Designing a minibinder against an EthD domain-containing protein

The target was an EthD domain-containing protein from Chloroflexota.

Target sequence: MEGRYPNGLLLAITNCNDASKGDEFDRWYNHIHFPDVTASGIFKHPIRFANTDPDSPRGQYAATYETDYEDAAIALADNREASAKLRPDGGRGSELIESVFVDVFKRTGGEFSTSVRPTRGILLVLSNCTDPSREEEFNRWYEDVHFPDILNVGQFHTAYRYENVNPESSAKYLAIYETDNADPADARAQHTKLMEGWGQQRHLFSDMEVVSSMTARRVWPRLD

Starting binder sequence: MVDIDDLTLSELREIFERRTGSRPPRDGDFFVEDDRLRHRSDDGTVSVAEAFFDPEAGLLLIR

The two are predicted to dock like this:
Amino acid sequence: MEGRYPNGLLLAITNCNDASKGDEFDRWYNHIHFPDVTASGIFKHPIRFANTDPDSPRGQYAATYETDYEDAAIALADNREASAKLRPDGGRGSELIESVFVDVFKRTGGEFSTSVRPTRGILLVLSNCTDPSREEEFNRWYEDVHFPDILNVGQFHTAYRYENVNPESSAKYLAIYETDNADPADARAQHTKLMEGWGQQRHLFSDMEVVSSMTARRVWPRLD
Amino acid sequence: MVDIDDLTLSELREIFERRTGSRPPRDGDFFVEDDRLRHRSDDGTVSVAEAFFDPEAGLLLIR
């Protein structure tokens, strides 16, 4: 069982801008970029995921980094300060990276529990509420109805919800669902099929905007 | 010689245990710095294994 720090999350959705250099991009990400991002110890538990849809306009890869800071906005500020001291000339960049979406999120909700089941894949969902007068209702629905329904189907063992610390971002909210299925697109497909079999109304909250959604398989570090 | 990208977390812990005499805790992260495999624990303690990374080949060299 891995160490988990879900109080906050740095999410980076990226593309490799040269398809012929995918192996070079992967090695740089895993062995240069991840160590540089985590060098301060503020962001930890780096995992890289590959989108199950290789042609997706939503991005080819997602990387997640966790923090045990209670306030992820402070984690972001402290990490920027520490990084400037550790790498005054900047990090060891790559010309291959194209950033699609990069933000830091603070976990919402109360106590959390971590599953003993491994995280081999994720479903991530970036969202907004389109009616500000319903935002409290949206957040209650997400926590009290949506998450329990998804977890009760049994295809995802863990769900975390976050609020973006960047008020200028295109997406205010992030939900991450974790599965021990190495084929998370299959987990999502089975989830959808089982929900239809339950006969329950499963439409989205009427004022929920889905900015981006992907299923992604864990590619590094590897699990047994 | 092994490709580090083919190693699982369990295999990385076994390499560290063999090279240092103790199994690293389940928390923390493995990384490469100065061509050597390292582990940083939650308290910031860094352990170094005698297992070298060849950046051109992407290979972890084990004695």

All structures and effects on binding described here were computed, and none was measured.

The first candidate, T8S, scored about the same as the starting design, which remained the running best. Binder T8 lay in a loop against the target's C-terminal R222, L223 and D224, and hydrogen-bonded to D224. Serine kept all of this, suggesting that threonine's methyl group added little.

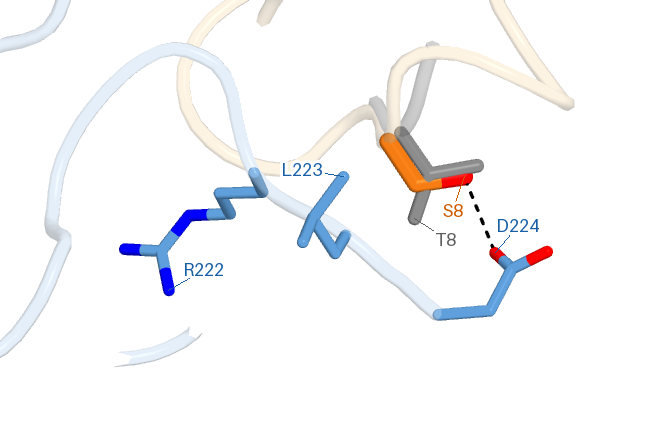
T8S is shown with the old side chain in gray, the new one in orange, and target R222, L223 and D224 in blue. Only one of the repeated predictions is pictured each time, with dashes for its possible hydrogen bonds; a bond that most other predictions lack is treated as absent in the text.

R26L was predicted to strengthen binding and became the running best. Both arginine and leucine at this binder loop position only grazed target M1, E2 and G3, so the contacts did not explain the gain. A nonpolar side chain may simply be a better neighbor for methionine.

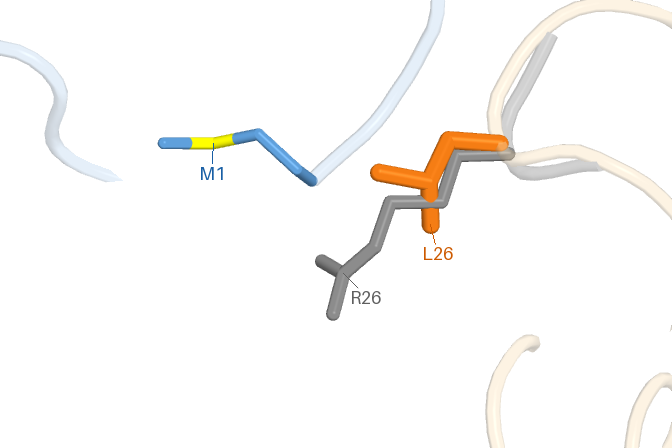
R26L is shown beside target M1.

D6P/R40Q was strongly disfavored by the calculation and was discarded. Binder D6, in a loop, had brushed target R222, while binder R40, in the second strand, had lightly touched target T38 and A39. The changed binder could not be placed reliably on the target. Proline restricts the backbone and glutamine removes a charge, but the pairing left it unclear which mattered.

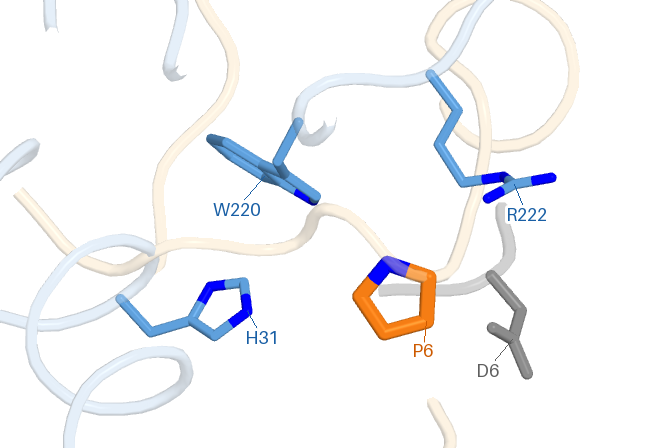
D6P, from D6P/R40Q, is laid onto the earlier design's pose near target H31, W220 and R222.

E56Q left predicted binding essentially unchanged and was not kept. This binder loop residue made only glancing contact with target R27, whether as acid or amide. Opposite charges can attract, but this pair apparently contributed little.

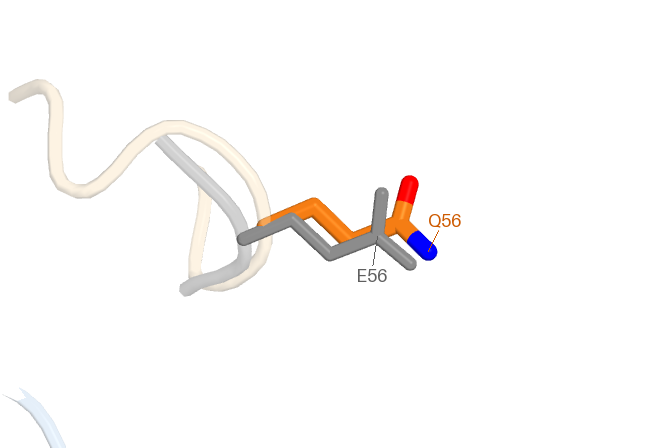
E56Q is shown with no target residue close enough to be drawn.

R40K was inferior by the score, so arginine stayed. Binder R40 had made slight contact with helical T38 and A39 of the target, and with lysine the pose became uncertain. Since both are positive, charge alone seemed insufficient. Arginine's longer reach and broader hydrogen-bonding group may have mattered.

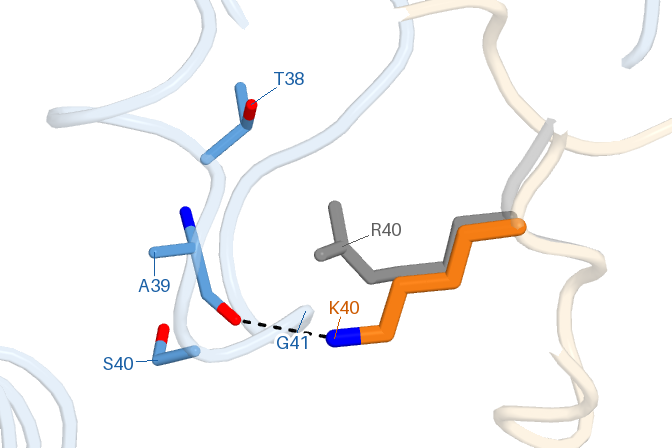
R40K is shown with target T38, A39, S40 and G41.

L9M was expected to reduce affinity greatly and was dropped. In the binder's first helix, L9 rested against target E2 and P221 and formed a backbone-to-backbone hydrogen bond with R222. Methionine gave no dependable pose. It is also hydrophobic, but unbranched and more flexible, so leucine's shape may have helped hold the backbone in position.

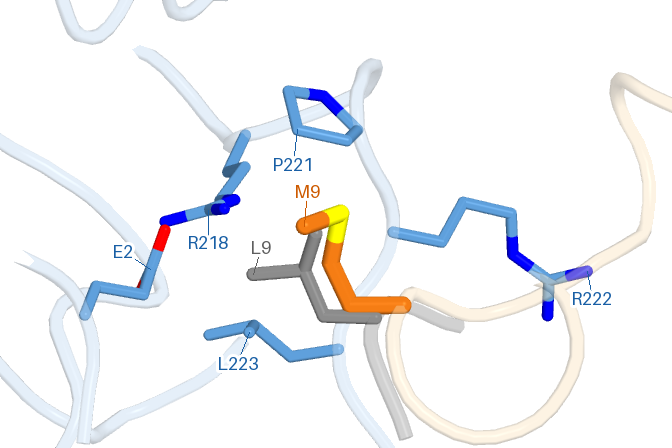
L9M is shown among target E2, R218, P221, R222 and L223.

With D29V, the modelled interaction got much stronger, and this candidate became the running best. Binder D29, in the first strand, had packed against target P46 and hydrogen-bonded to the backbone of target H45. Valine gave up that bond but kept the packing. Elsewhere, binder F31 gained packing against target H31, binder V32 gained a backbone hydrogen bond to it, and binder D5 gained one to target R222, while binder F53 lost its contact with target H31. Valine favors strands and suits proline's nonpolar ring, so it plausibly seated this strand better than a charged residue could.

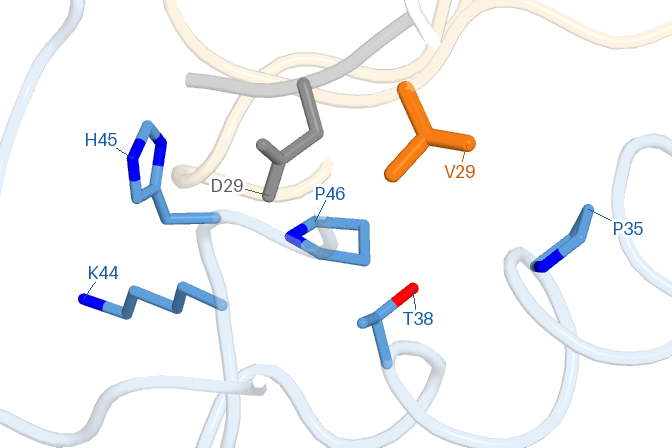
D29V is shown with target P35, T38, K44, H45 and P46.

V29A was far inferior by the score, and valine was retained. Alanine scarcely reached target P46. Packing was also lost between binder L9 and target L223, and between binder R40 and target P35. Removing aspartate's charge was therefore probably only part of valine's advantage, as the position also seemed to need enough bulk to meet the proline.

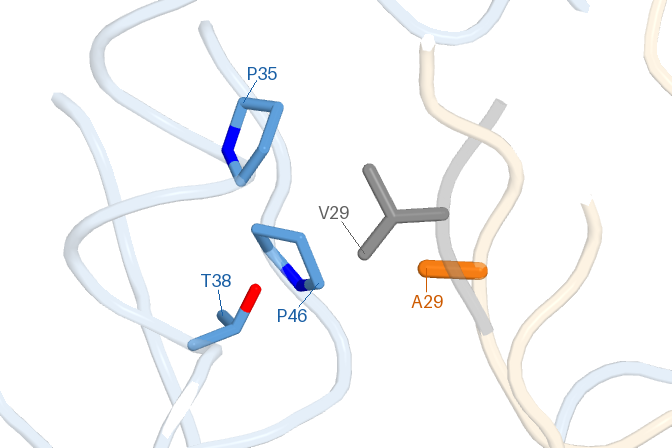
V29A is shown with target P35, T38 and P46.

F31Y was neither favored nor disfavored by the calculation, and the running best stood. Binder F31, in the first strand, lay against H31 and P35 on a target helix, and tyrosine did likewise. The added hydroxyl appeared to be accommodated without benefit.

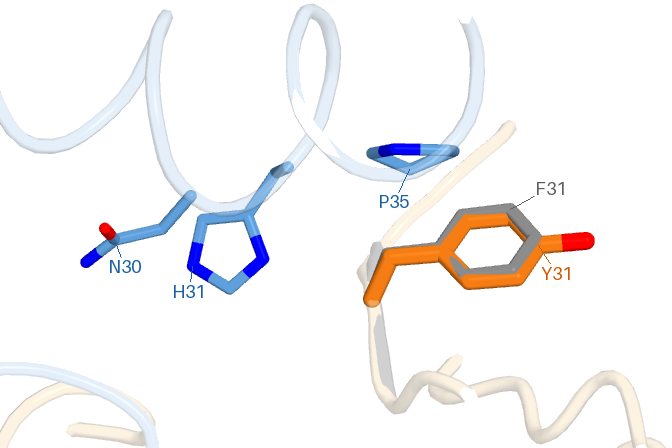
F31Y is shown against target N30, H31 and P35.

V32A made no appreciable difference to the score and was not adopted on its own. Alanine at this binder strand position preserved both the packing against target H31 and the backbone hydrogen bond to it. A bond made by the backbone needs no particular side chain, which may explain the tolerance.

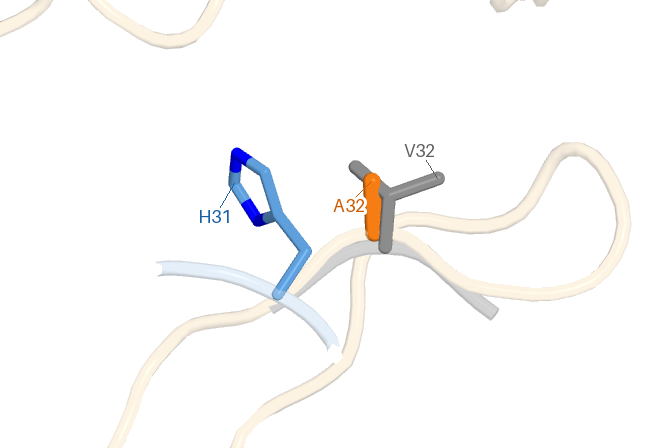
V32A is shown beside target H31.

F31I was predicted to weaken binding sharply and was rejected. Isoleucine still met target P35 but no longer packed against target H31. The backbone hydrogen bond from binder V32 to that histidine disappeared, as did a salt bridge between binder E33 and target R92. Hydrophobicity alone apparently could not replace a flat ring able to lie against both helix residues.

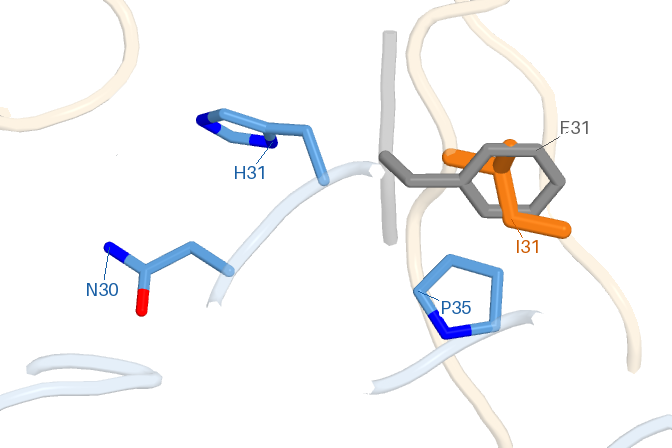
F31I is shown with target N30, H31 and P35.

With T8V, the modelled interaction got much weaker, so threonine stayed. Binder T8 had packed along target R222, L223 and D224 and hydrogen-bonded to D224, whereas the valine candidate had no trustworthy pose. Valine has nearly the shape of threonine but lacks its hydroxyl. Since serine had been tolerated, the hydroxyl was probably the important feature.

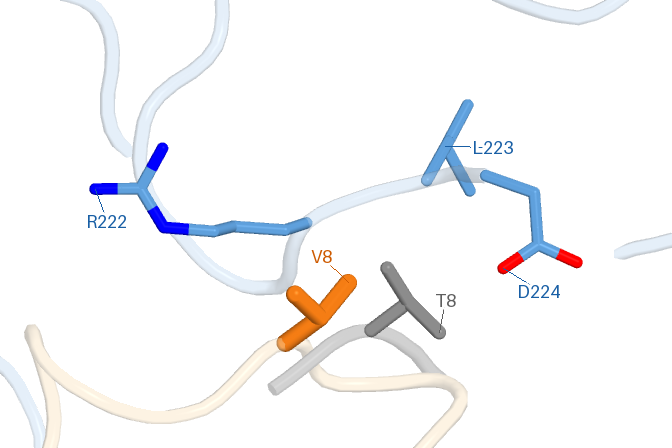
T8V is laid onto the earlier design's pose beside target R222, L223 and D224.

F31H scored about level with the running best and was not carried forward. The binder's new histidine packed against target H31 and P35 as phenylalanine had, although binder R40 lost its packing against P35. With tyrosine tolerated and isoleucine not, this pointed to a need for an aromatic ring, even a fairly polar one.

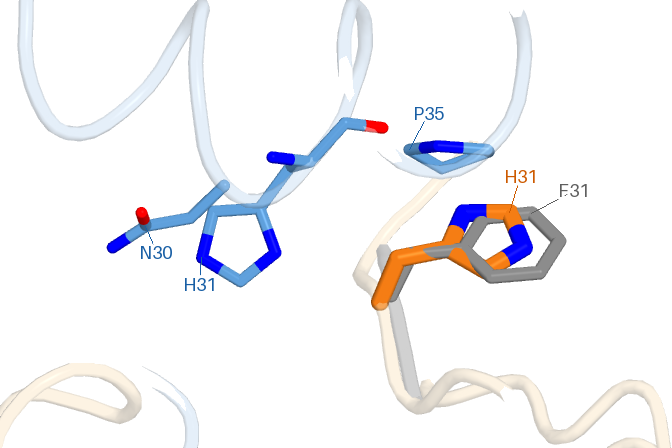
Binder change F31H is shown with target N30, H31 and P35.

D6Y was expected to reduce affinity substantially and was set aside. Binder D6 had only skimmed target R222, yet tyrosine left the pose unresolved. So slight a contact did not explain the loss. Aspartate may have supported the loop's shape or offered a useful negative charge near the arginine.

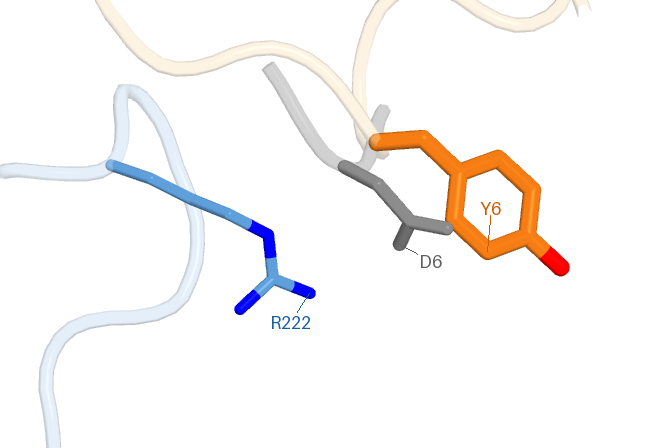
D6Y is laid onto the earlier design's pose near target R222.

V32A/D43A was superior by the score and became the running best. Binder A32 kept the packing and backbone hydrogen bond to target H31, while binder loop position 43 had no persistent target contact before or after. Elsewhere, binder D27 and D42 gained salt bridges to target K44, and binder F53 gained packing against target R27. Binder R40 lost its hydrogen bonds to target T38, and binder D42 lost its bond to target Y5. Because V32A alone had been neutral, D43A probably contributed, perhaps by letting its loop settle differently. It was never tried alone, however, so the gain may have required both changes.

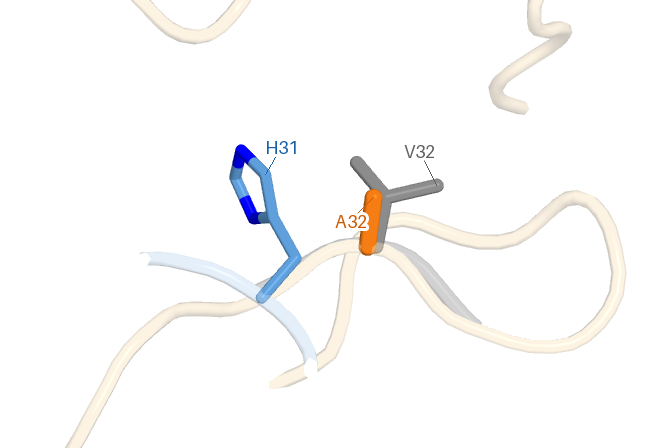
V32A, from V32A/D43A, is shown beside target H31.

The calculation heavily disfavored L7E, and leucine was kept. Binder loop residue L7 had only marginal contact with target W220 and R222, and glutamate produced no convincing pose. The contacts offered little explanation, though a charge here may have disturbed the loop leading into binder T8 and L9.

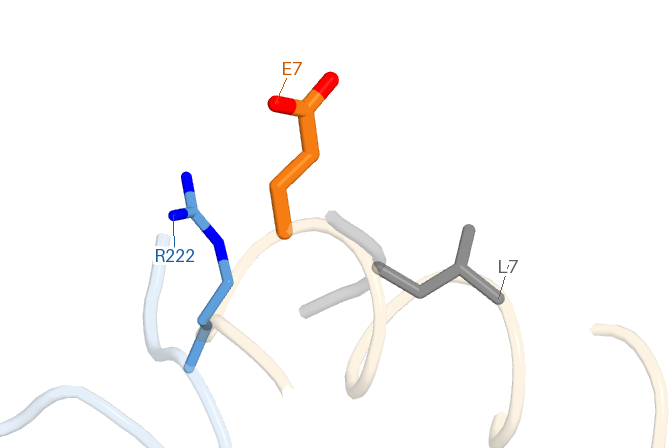
L7E is laid onto the earlier design's pose near target R222.

T8V/L26K was predicted to weaken binding greatly and was not retained. Binder T8 had packed against target L223 and D224 and hydrogen-bonded to D224, while binder L26 by now packed against target M1. With both replaced, no reliable pose emerged. T8V alone had already been very damaging in an earlier background, so the effect of lysine could not be separated out.

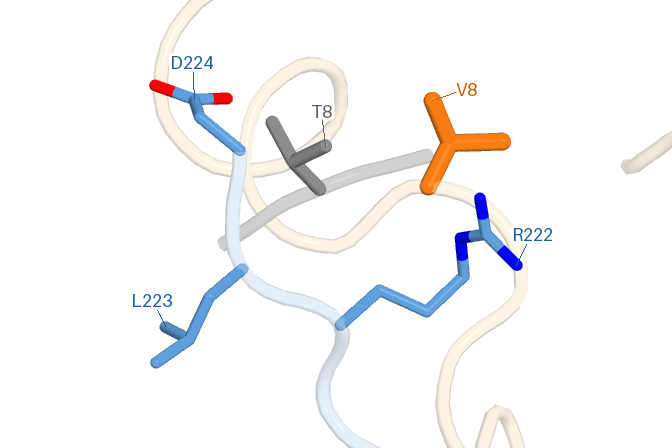
T8V, from T8V/L26K, is laid onto the earlier design's pose beside target R222, L223 and D224.

The best design overall carried R26L/D29V/V32A/D43A. It was far superior to the starting design by the score, and its interface was predicted with confidence.

Final binder sequence: MVDIDDLTLSELREIFERRTGSRPPLDGVFFAEDDRLRHRSDAGTVSVAEAFFDPEAGLLLIR

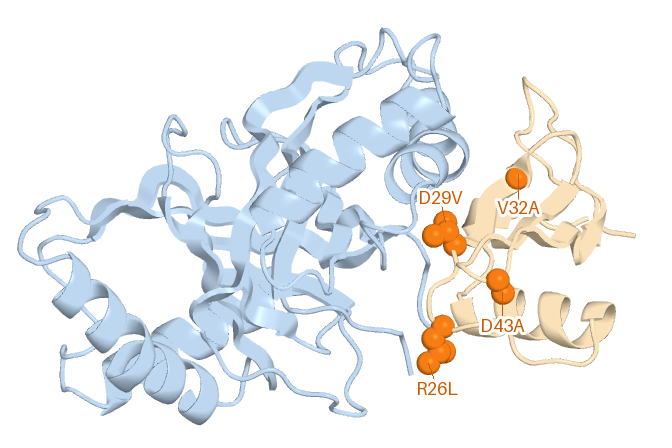
The final complex is shown with the target in pale blue, the binder in pale orange, and side chains that differ from the start as orange spheres.

Along the target's C-terminal tail, the predictions favored a small hydroxyl-bearing residue at binder position 8, bonding to target D224, and leucine at 9, packing against target E2, P221 and L223 while its backbone bonded to R222. On the binder's first strand, they favored valine at 29 against target P46 and an aromatic ring at 31 against target H31 and P35. Either valine or alanine served at 32, whose backbone bonded to target H31. Leucine was preferred to arginine at binder position 26, beside target M1, and arginine to lysine at 40, near target P35 and A39. Alanine at 43 was favored in combination with alanine at 32. The final model also paired binder D27 and D42 with target K44, and binder E33 with target R92, although these acids were never varied.

The predictions argued against losing the hydroxyl at binder position 8, and against methionine at 9, aspartate or alanine at 29, and isoleucine at 31. They also disfavored tyrosine at 6 and glutamate at 7, where the original residues had seemed to matter despite hardly meeting the target.